Changing a two-helix minibinder against a DUF659 domain-containing protein

The starting design is a 65-residue minibinder whose two helices lie against a DUF659 domain-containing protein from Rhizophagus irregularis.

Target: MQSISNEDQQELEFLLDRAFYSTGIPFNTIDNENFQIFLKKACPSFKIPTQAATKNVLNKPPYFCLTSDGWSNINKEPLINYMITTPKPIFYKSVNTKKQSYNAENIAKGIEDVMIEAGINKFVAVITDNANNMKAAWRILKEKYPNKIFLGC

Starting binder: SEEIRMLQDQLAEAKKELRRLRRQLQRAQRAKGGSKKKQRRLRRQIRQTMWKMARIMIPLAEALA

This is the structural model for those sequences.
């Protein structure tokens, strides 16, 4: 019998949660015997959470950290890559920013949208670069989320 | 609180390393004939250090809650 790491278990729980939220599949599906047989066959070492645990995964450990990184694609379009650490780093999405003003309000909205989409209560920290417009965006976000940590590097 | 202190020390070390890497990238970007291979390597190292910081922040936030 192979075991999986705690990090792999946490990653699978996150992905399962996102599958339910993004598709609208009823959460009681997690308790269906045939669904559990499928999951046990696909990943025998994965501890399948209960329906209640799956609904509440967003309000208990492990918590997430969001990181963002700016870059340009081959067409010189400005992109922001968002990664979620669960603690394993998982690429989440790239967002093209070329048609939006890159001010603090738009930056804060972009970060907030990612956190809301993936489960706002799971995020304990956000790490970005240390640019002045980014610092201004943190001040906006801290007003709404005083218990989250925003860090520049 | 010993665990918290250790995590805070690890975070401080990661922040210092990230600042060092960003200064190196800035210098590589300004250099005449600067290697794009060196810049890609530095960007990768910066990303890896940011991920290390994220891994430290999670248990630190849990311990402080």
């Amino acid at each position: 019998m192979q075991s999986i790491s705690n990090e792999d278990q946490q990653e699978l729980e996150f992905l399962l949660d996102r599958a339910f939220y993004s598709t609208g599949i009823p959460f009681n599906t997690i308790d269906n015997e045939n669904f559990q047989i499928f999951l046990k066959k696909a990943c025998p070492s994965f501890k399948i959470p209960t329906q209640a645990a799956t609904k509440n995964v967003l309000n208990k450990p492990p918590y997430f950290c969001l990181t963002s990184d700016g870059w340009s694609n081959i067409n010189k379009e400005p992109l922001i890559n968002y990664m979620i650490t669960t603690p394993k780093p998982i690429f989440y999405k790239s967002v093209n920013t070329k048609k939006q003003s890159y001010n603090a309000e738009n930056i804060a909205k972009g970060i907030e949208d990612v956190m809301i989409e993936a489960g706002i209560n799971k995020f304990v920290a956000v790490i970005t670069d240390n640019a002045n417009n980014m610092k201004a965006a943190w001040r906006i976000l801290k007003e709404k989320y005083p218990n989250k940590i925003f860090l520049g590097c | 609180s010993e665990e918290i202190r250790m995590l805070q020390d690890q975070l401080a070390e990661a922040k210092k390393e990230l600042r060092r890497l960003r200064r190196q990238l800035q210098r590589a970007q300004r250099a005449k004939g600067g290697s794009k291979k060196k810049q890609r390597r530095l960007r990768r190292q910066i990303r890896q250090t940011m991920w290390k910081m994220a891994r430290i922040m999670i248990p630190l936030a849990e311990a402080l809650a």

The second helix rests on a largely nonpolar surface of target strands and nearby loops. Binder Met50, Met53 and Met57 meet target Ile127, while binder Ala54 and Ile58 lie against target Cys65 and Thr85. The first helix reaches target Leu151 and Cys153. All structures and outcomes here are computed, not measured. Each variant is made from the template, meaning the best design so far, and compared with it.

A63L leaves predicted binding level with the template. Neither alanine nor leucine makes steady contact with the target from this position. Elsewhere, binder Arg55 loses its salt bridge to target Glu7 and its contact with Pro87, at no evident cost.

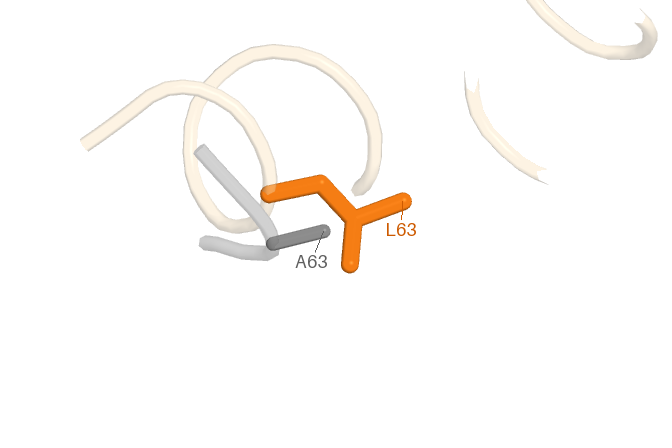
A63L, with the old side chain gray and the new one orange; target residues, blue in these close-ups, are too distant to appear. These views use one predicted model apiece and draw its polar contacts as dashes; the discussion ignores those that don't recur across predictions.

The likely effect of R55Q is that binding gets neither stronger nor weaker. Glutamine gives up the salt bridge to target Glu7 but stays against Pro87 and hydrogen-bonds to its backbone. One polar interaction may simply replace another.

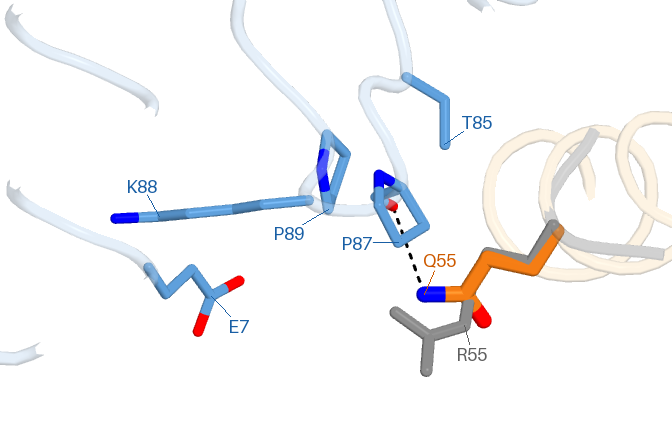
R55Q with target Glu7, Thr85, Pro87 and Pro89.

Benchmarked against the template, A54N ranks lower for predicted binding. Alanine's methyl group sits against target Cys65 and Thr85, whereas the asparagine variant has no reliable placement on the target. A larger, polar side chain probably fits poorly where the helix approaches so closely.

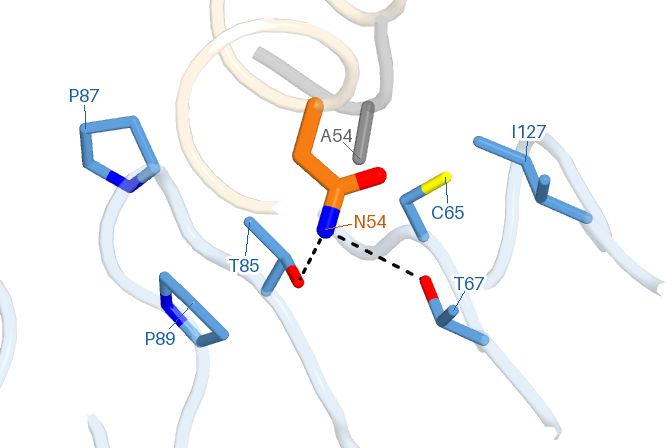
A54N with target Cys65, Thr67, Thr85 and Ile127.

R47E+R55M+I58M is a predicted regression. In the template, Arg47 grazes target Asp69, Arg55 pairs with Glu7, and Ile58 nestles among Tyr63, Phe64, Cys65 and Thr85. The variant cannot be placed with confidence. Repulsion between glutamate and Asp69 is plausible, as is disturbed packing at position 58, but the changes cannot be separated.

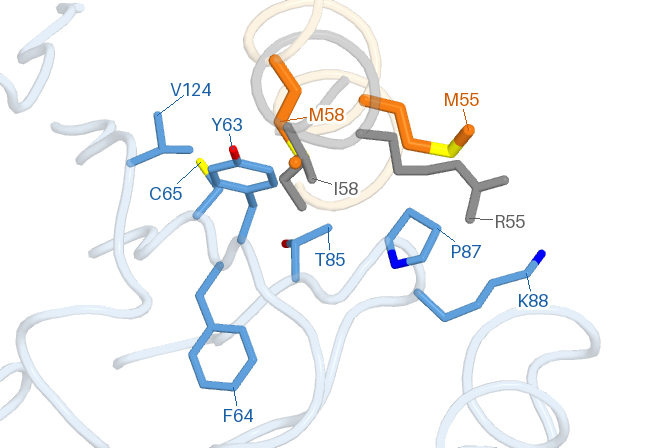
I58M and R55M with target Tyr63, Phe64, Cys65, Thr85 and Pro87.

M57F is expected to weaken binding. Methionine lies among target Ala125, Ile127 and Ile149; with phenylalanine, the binding arrangement becomes uncertain. Both are hydrophobic, so the likely difficulty is fitting a rigid ring where a flexible chain lay.

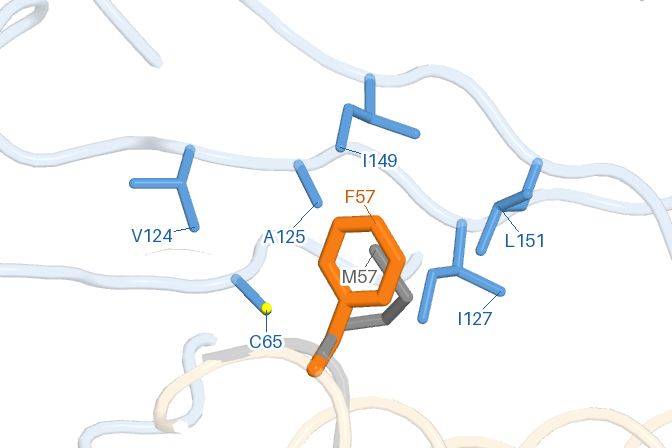
M57F with target Ala125, Ile127, Ile149 and Leu151.

R47S ranks about equally with the template for predicted binding. Serine drops the arginine's marginal contact with target Asp69 and forms no steady replacement, suggesting that this contact contributes little.

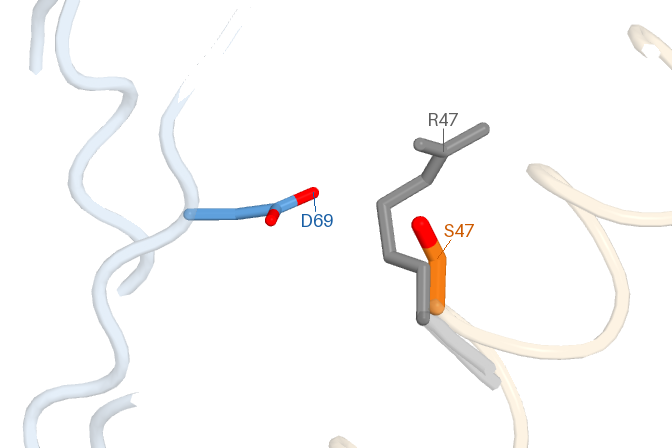
R47S with target Asp69.

R47G is a large predicted regression, and no dependable complex emerges. Losing the Asp69 contact hardly explains this, since serine loses it too. More likely, glycine's backbone freedom destabilizes the second helix.

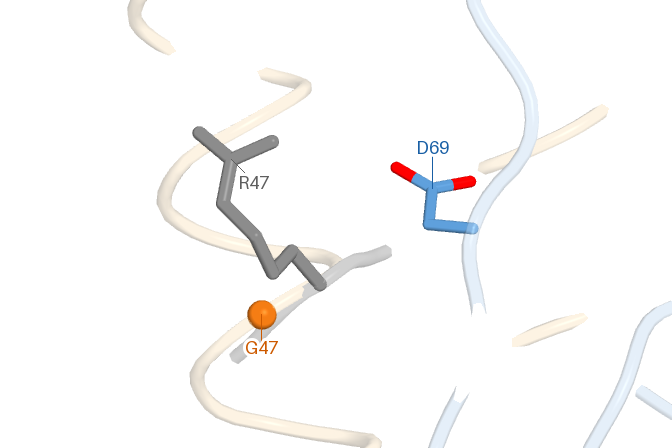
R47G with target Asp69.

R22F+M50E+I58M is expected to leave binding about the same. The binder, however, sits differently. Position 22 trades a hydrogen bond to the backbone of target Cys153 for contacts with Trp71 and Phe91. Position 50 moves from Ile127 to Met83 and Pro89, and Met58 touches Tyr63 and Pro87. The tie therefore says little about these changes in the original arrangement, and the starting design remains the template.

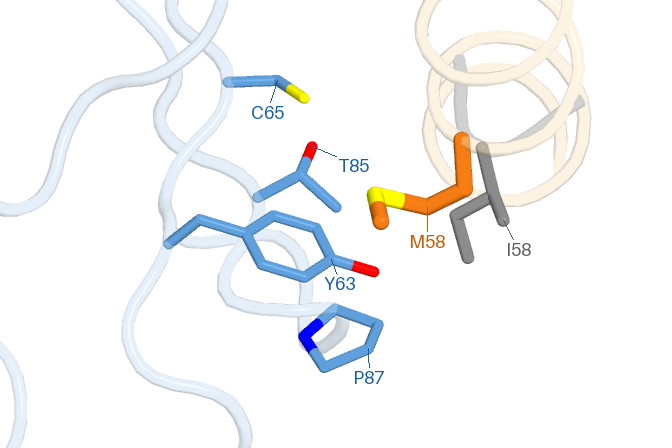
I58M with target Tyr63, Cys65, Thr85 and Pro87, the old binder laid onto the new pose.

Against the template, M50K ranks higher for predicted binding. Methionine touches target Ile127, whereas lysine forms a salt bridge with Asp69 and lies against Cys153. Lysine seems suited to this border of the nonpolar patch, with a hydrocarbon stem for packing and a charged tip for the aspartate. Although binder Lys15 loosens its contact with target Leu151, M50K is carried forward.

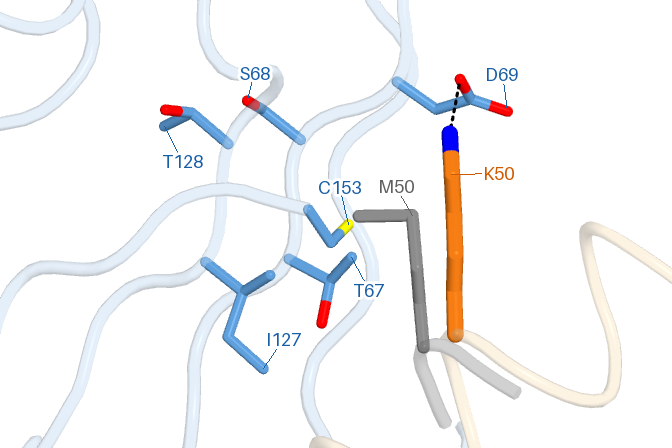
M50K with target Thr67, Asp69, Ile127 and Cys153.

R40F+R44M+R55Q is a predicted step back from the new template. Neither Arg40 nor Arg44 has a steady target contact, whereas Phe40 reaches target Ser22 and Met44 brushes Tyr21. Gln55 again hydrogen-bonds to the Pro87 backbone. Other contacts appear too, including a salt bridge from binder Arg47 to target Asp69. These gains do not explain the decline, but they show that added contacts need not improve a prediction.

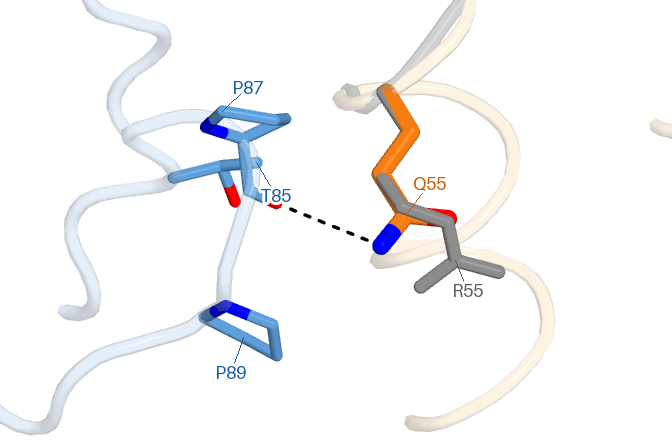
R55Q with target Thr85, Pro87 and Pro89, the old binder laid onto the new pose.

The likely effect of E62L is stronger binding. Glutamate lies against target Tyr63; leucine keeps that contact and also reaches Tyr21, while binder Ala61 gains target Ile149. A nonpolar side chain probably suits the aromatic surface better than a carboxylate, which is costly to shield from water. The template now carries M50K+E62L.

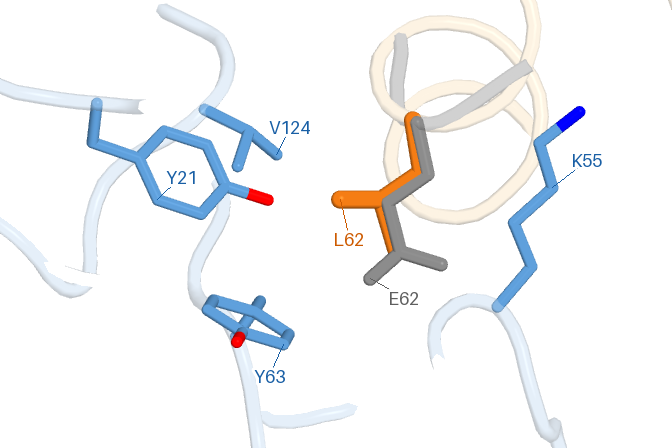
E62L with target Tyr21, Tyr63 and Val124, the old binder laid onto the new pose.

K15Y+R55F+L64I ranks far below the template for predicted binding. Beforehand, Lys15 skims target Leu151 and Gly152, Arg55 rests against Pro87, and Leu64 meets Ile149. Afterwards, no arrangement is trustworthy. The aromatic rings might crowd the interface, or the β-branched isoleucine might fit badly, but no single change can be blamed.

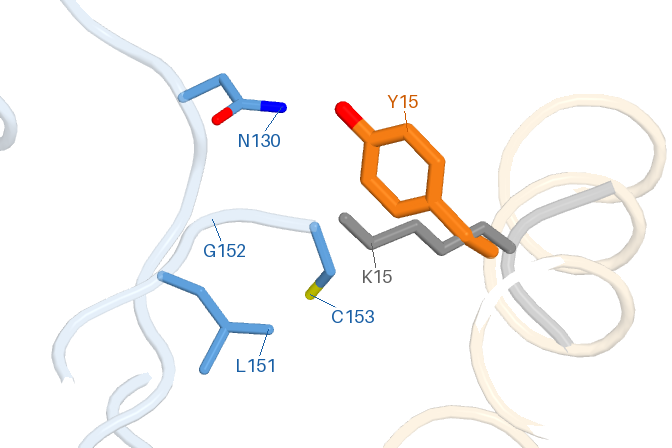
K15Y with target Leu151, Gly152 and Cys153, the variant laid onto the earlier design's pose.

R55Q, made alone on this template, brings no predicted change in binding. Glutamine keeps arginine's contact with target Pro87 and adds the backbone hydrogen bond. Binder Leu62 loses target Tyr21, hinting that Tyr63 is its more important partner.

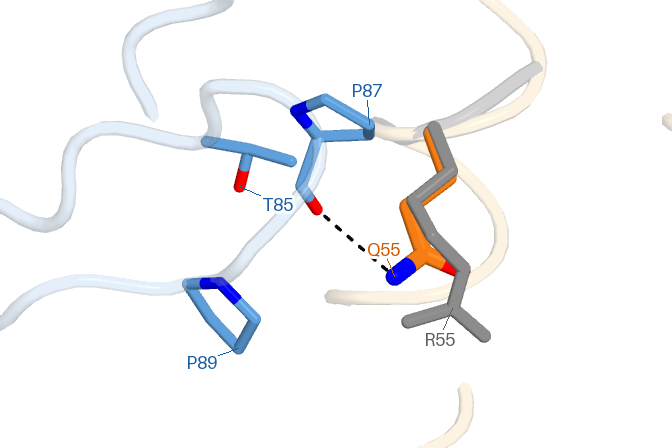
R55Q with target Thr85, Pro87 and Pro89.

K15R is expected to make binding neither stronger nor weaker. Lysine only skims target Leu151 and Gly152, while arginine hydrogen-bonds to the Gly152 backbone. Such a bond at the interface edge may gain little over bonding to water. The template keeps lysine.

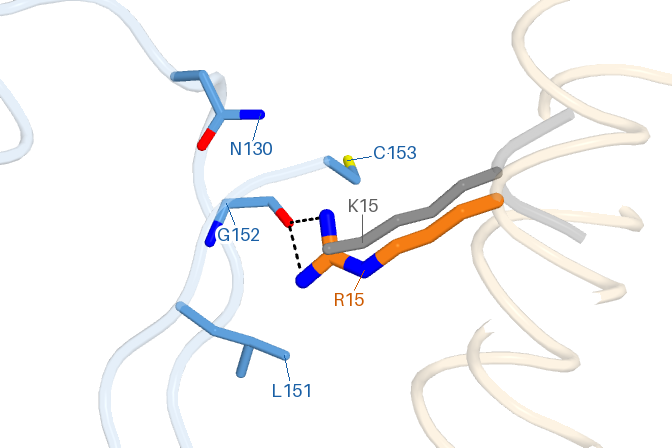
K15R with target Leu151, Gly152 and Cys153.

Compared with the template, Q24R+W51T+R55Q ranks higher for predicted binding. Position 24 has no steady target contact before or after. Trp51 spans target Met83 and Pro89, whereas the smaller threonine touches only Pro89. Gln55 bonds to the Pro87 backbone, and binder Leu62 again loses target Tyr21. Since R55Q alone is neutral, the gain presumably involves the other changes or their combination. Removing the bulky tryptophan may let the helix settle, but no variant isolates this. All three changes join the template.

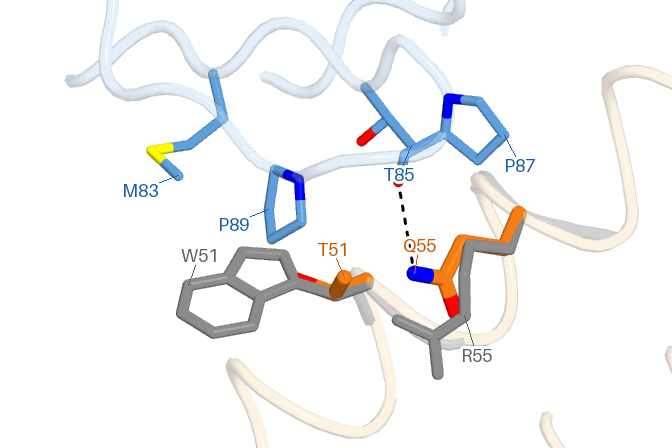
R55Q and W51T with target Met83, Thr85, Pro87 and Pro89.

M57I is a predicted regression. Methionine here touches target Ala125, Ile149 and Leu151; isoleucine keeps Ala125 and Ile149 but exchanges Leu151 for Cys65. Taken with the phenylalanine result, this suggests that the site prefers a long, flexible, unbranched side chain. Methionine stays.

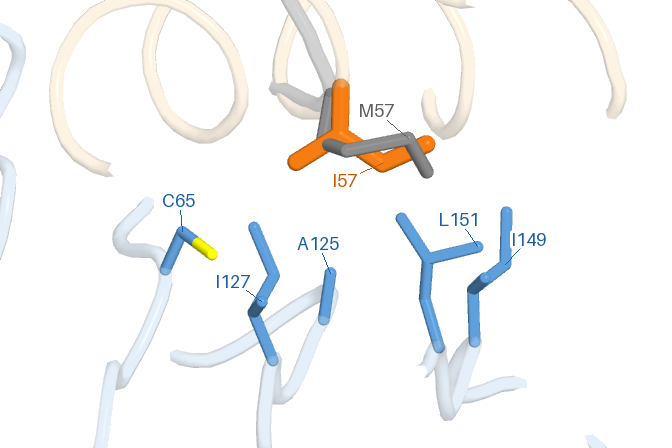
M57I with target Cys65, Ala125, Ile149 and Leu151.

The best design overall carries Q24R+M50K+W51T+R55Q+E62L. It ranks far above the starting design for predicted binding, and its interface is modelled with confidence.

Final binder: SEEIRMLQDQLAEAKKELRRLRRRLQRAQRAKGGSKKKQRRLRRQIRQTKTKMAQIMIPLALALA

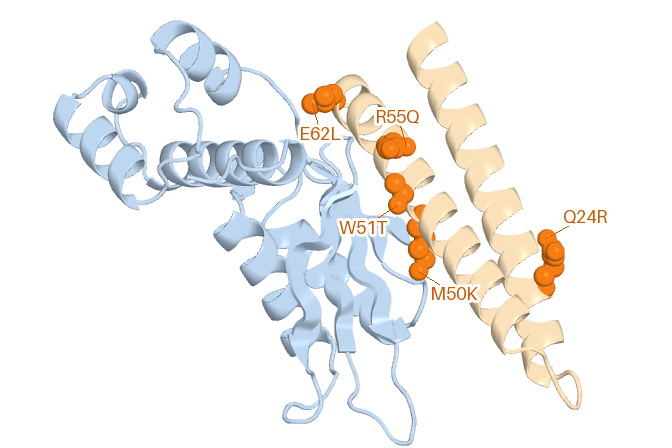
The whole final complex, with the target pale blue, the binder pale orange and side chains that differ from the start as orange spheres.

For this target, the predictions favor a well-formed helix with a closely fitted nonpolar face. On the binder, that means small Ala54 against target Cys65 and Thr85, and flexible Met57 against Ala125, Ile149 and Leu151. Binder Ile58, against target Tyr63, Phe64, Cys65 and Thr85, completes the core, though it is never changed alone. Binder Ala61 and Leu64 extend the face toward target Ile149, while binder Leu18, Arg22 and Met53 gather around target Cys153.

At the edges, the predictions favor lysine at binder position 50 to pair with target Asp69, and leucine at 62 to cover Tyr63. Position 55 accepts arginine or glutamine beside target Pro87, and threonine at 51 suits Pro89 at least in the combination tried. They disfavor a larger polar residue at 54, a ring or β-branch at 57, and glycine at 47, where the helix probably needs support even though the side chain scarcely reaches the target.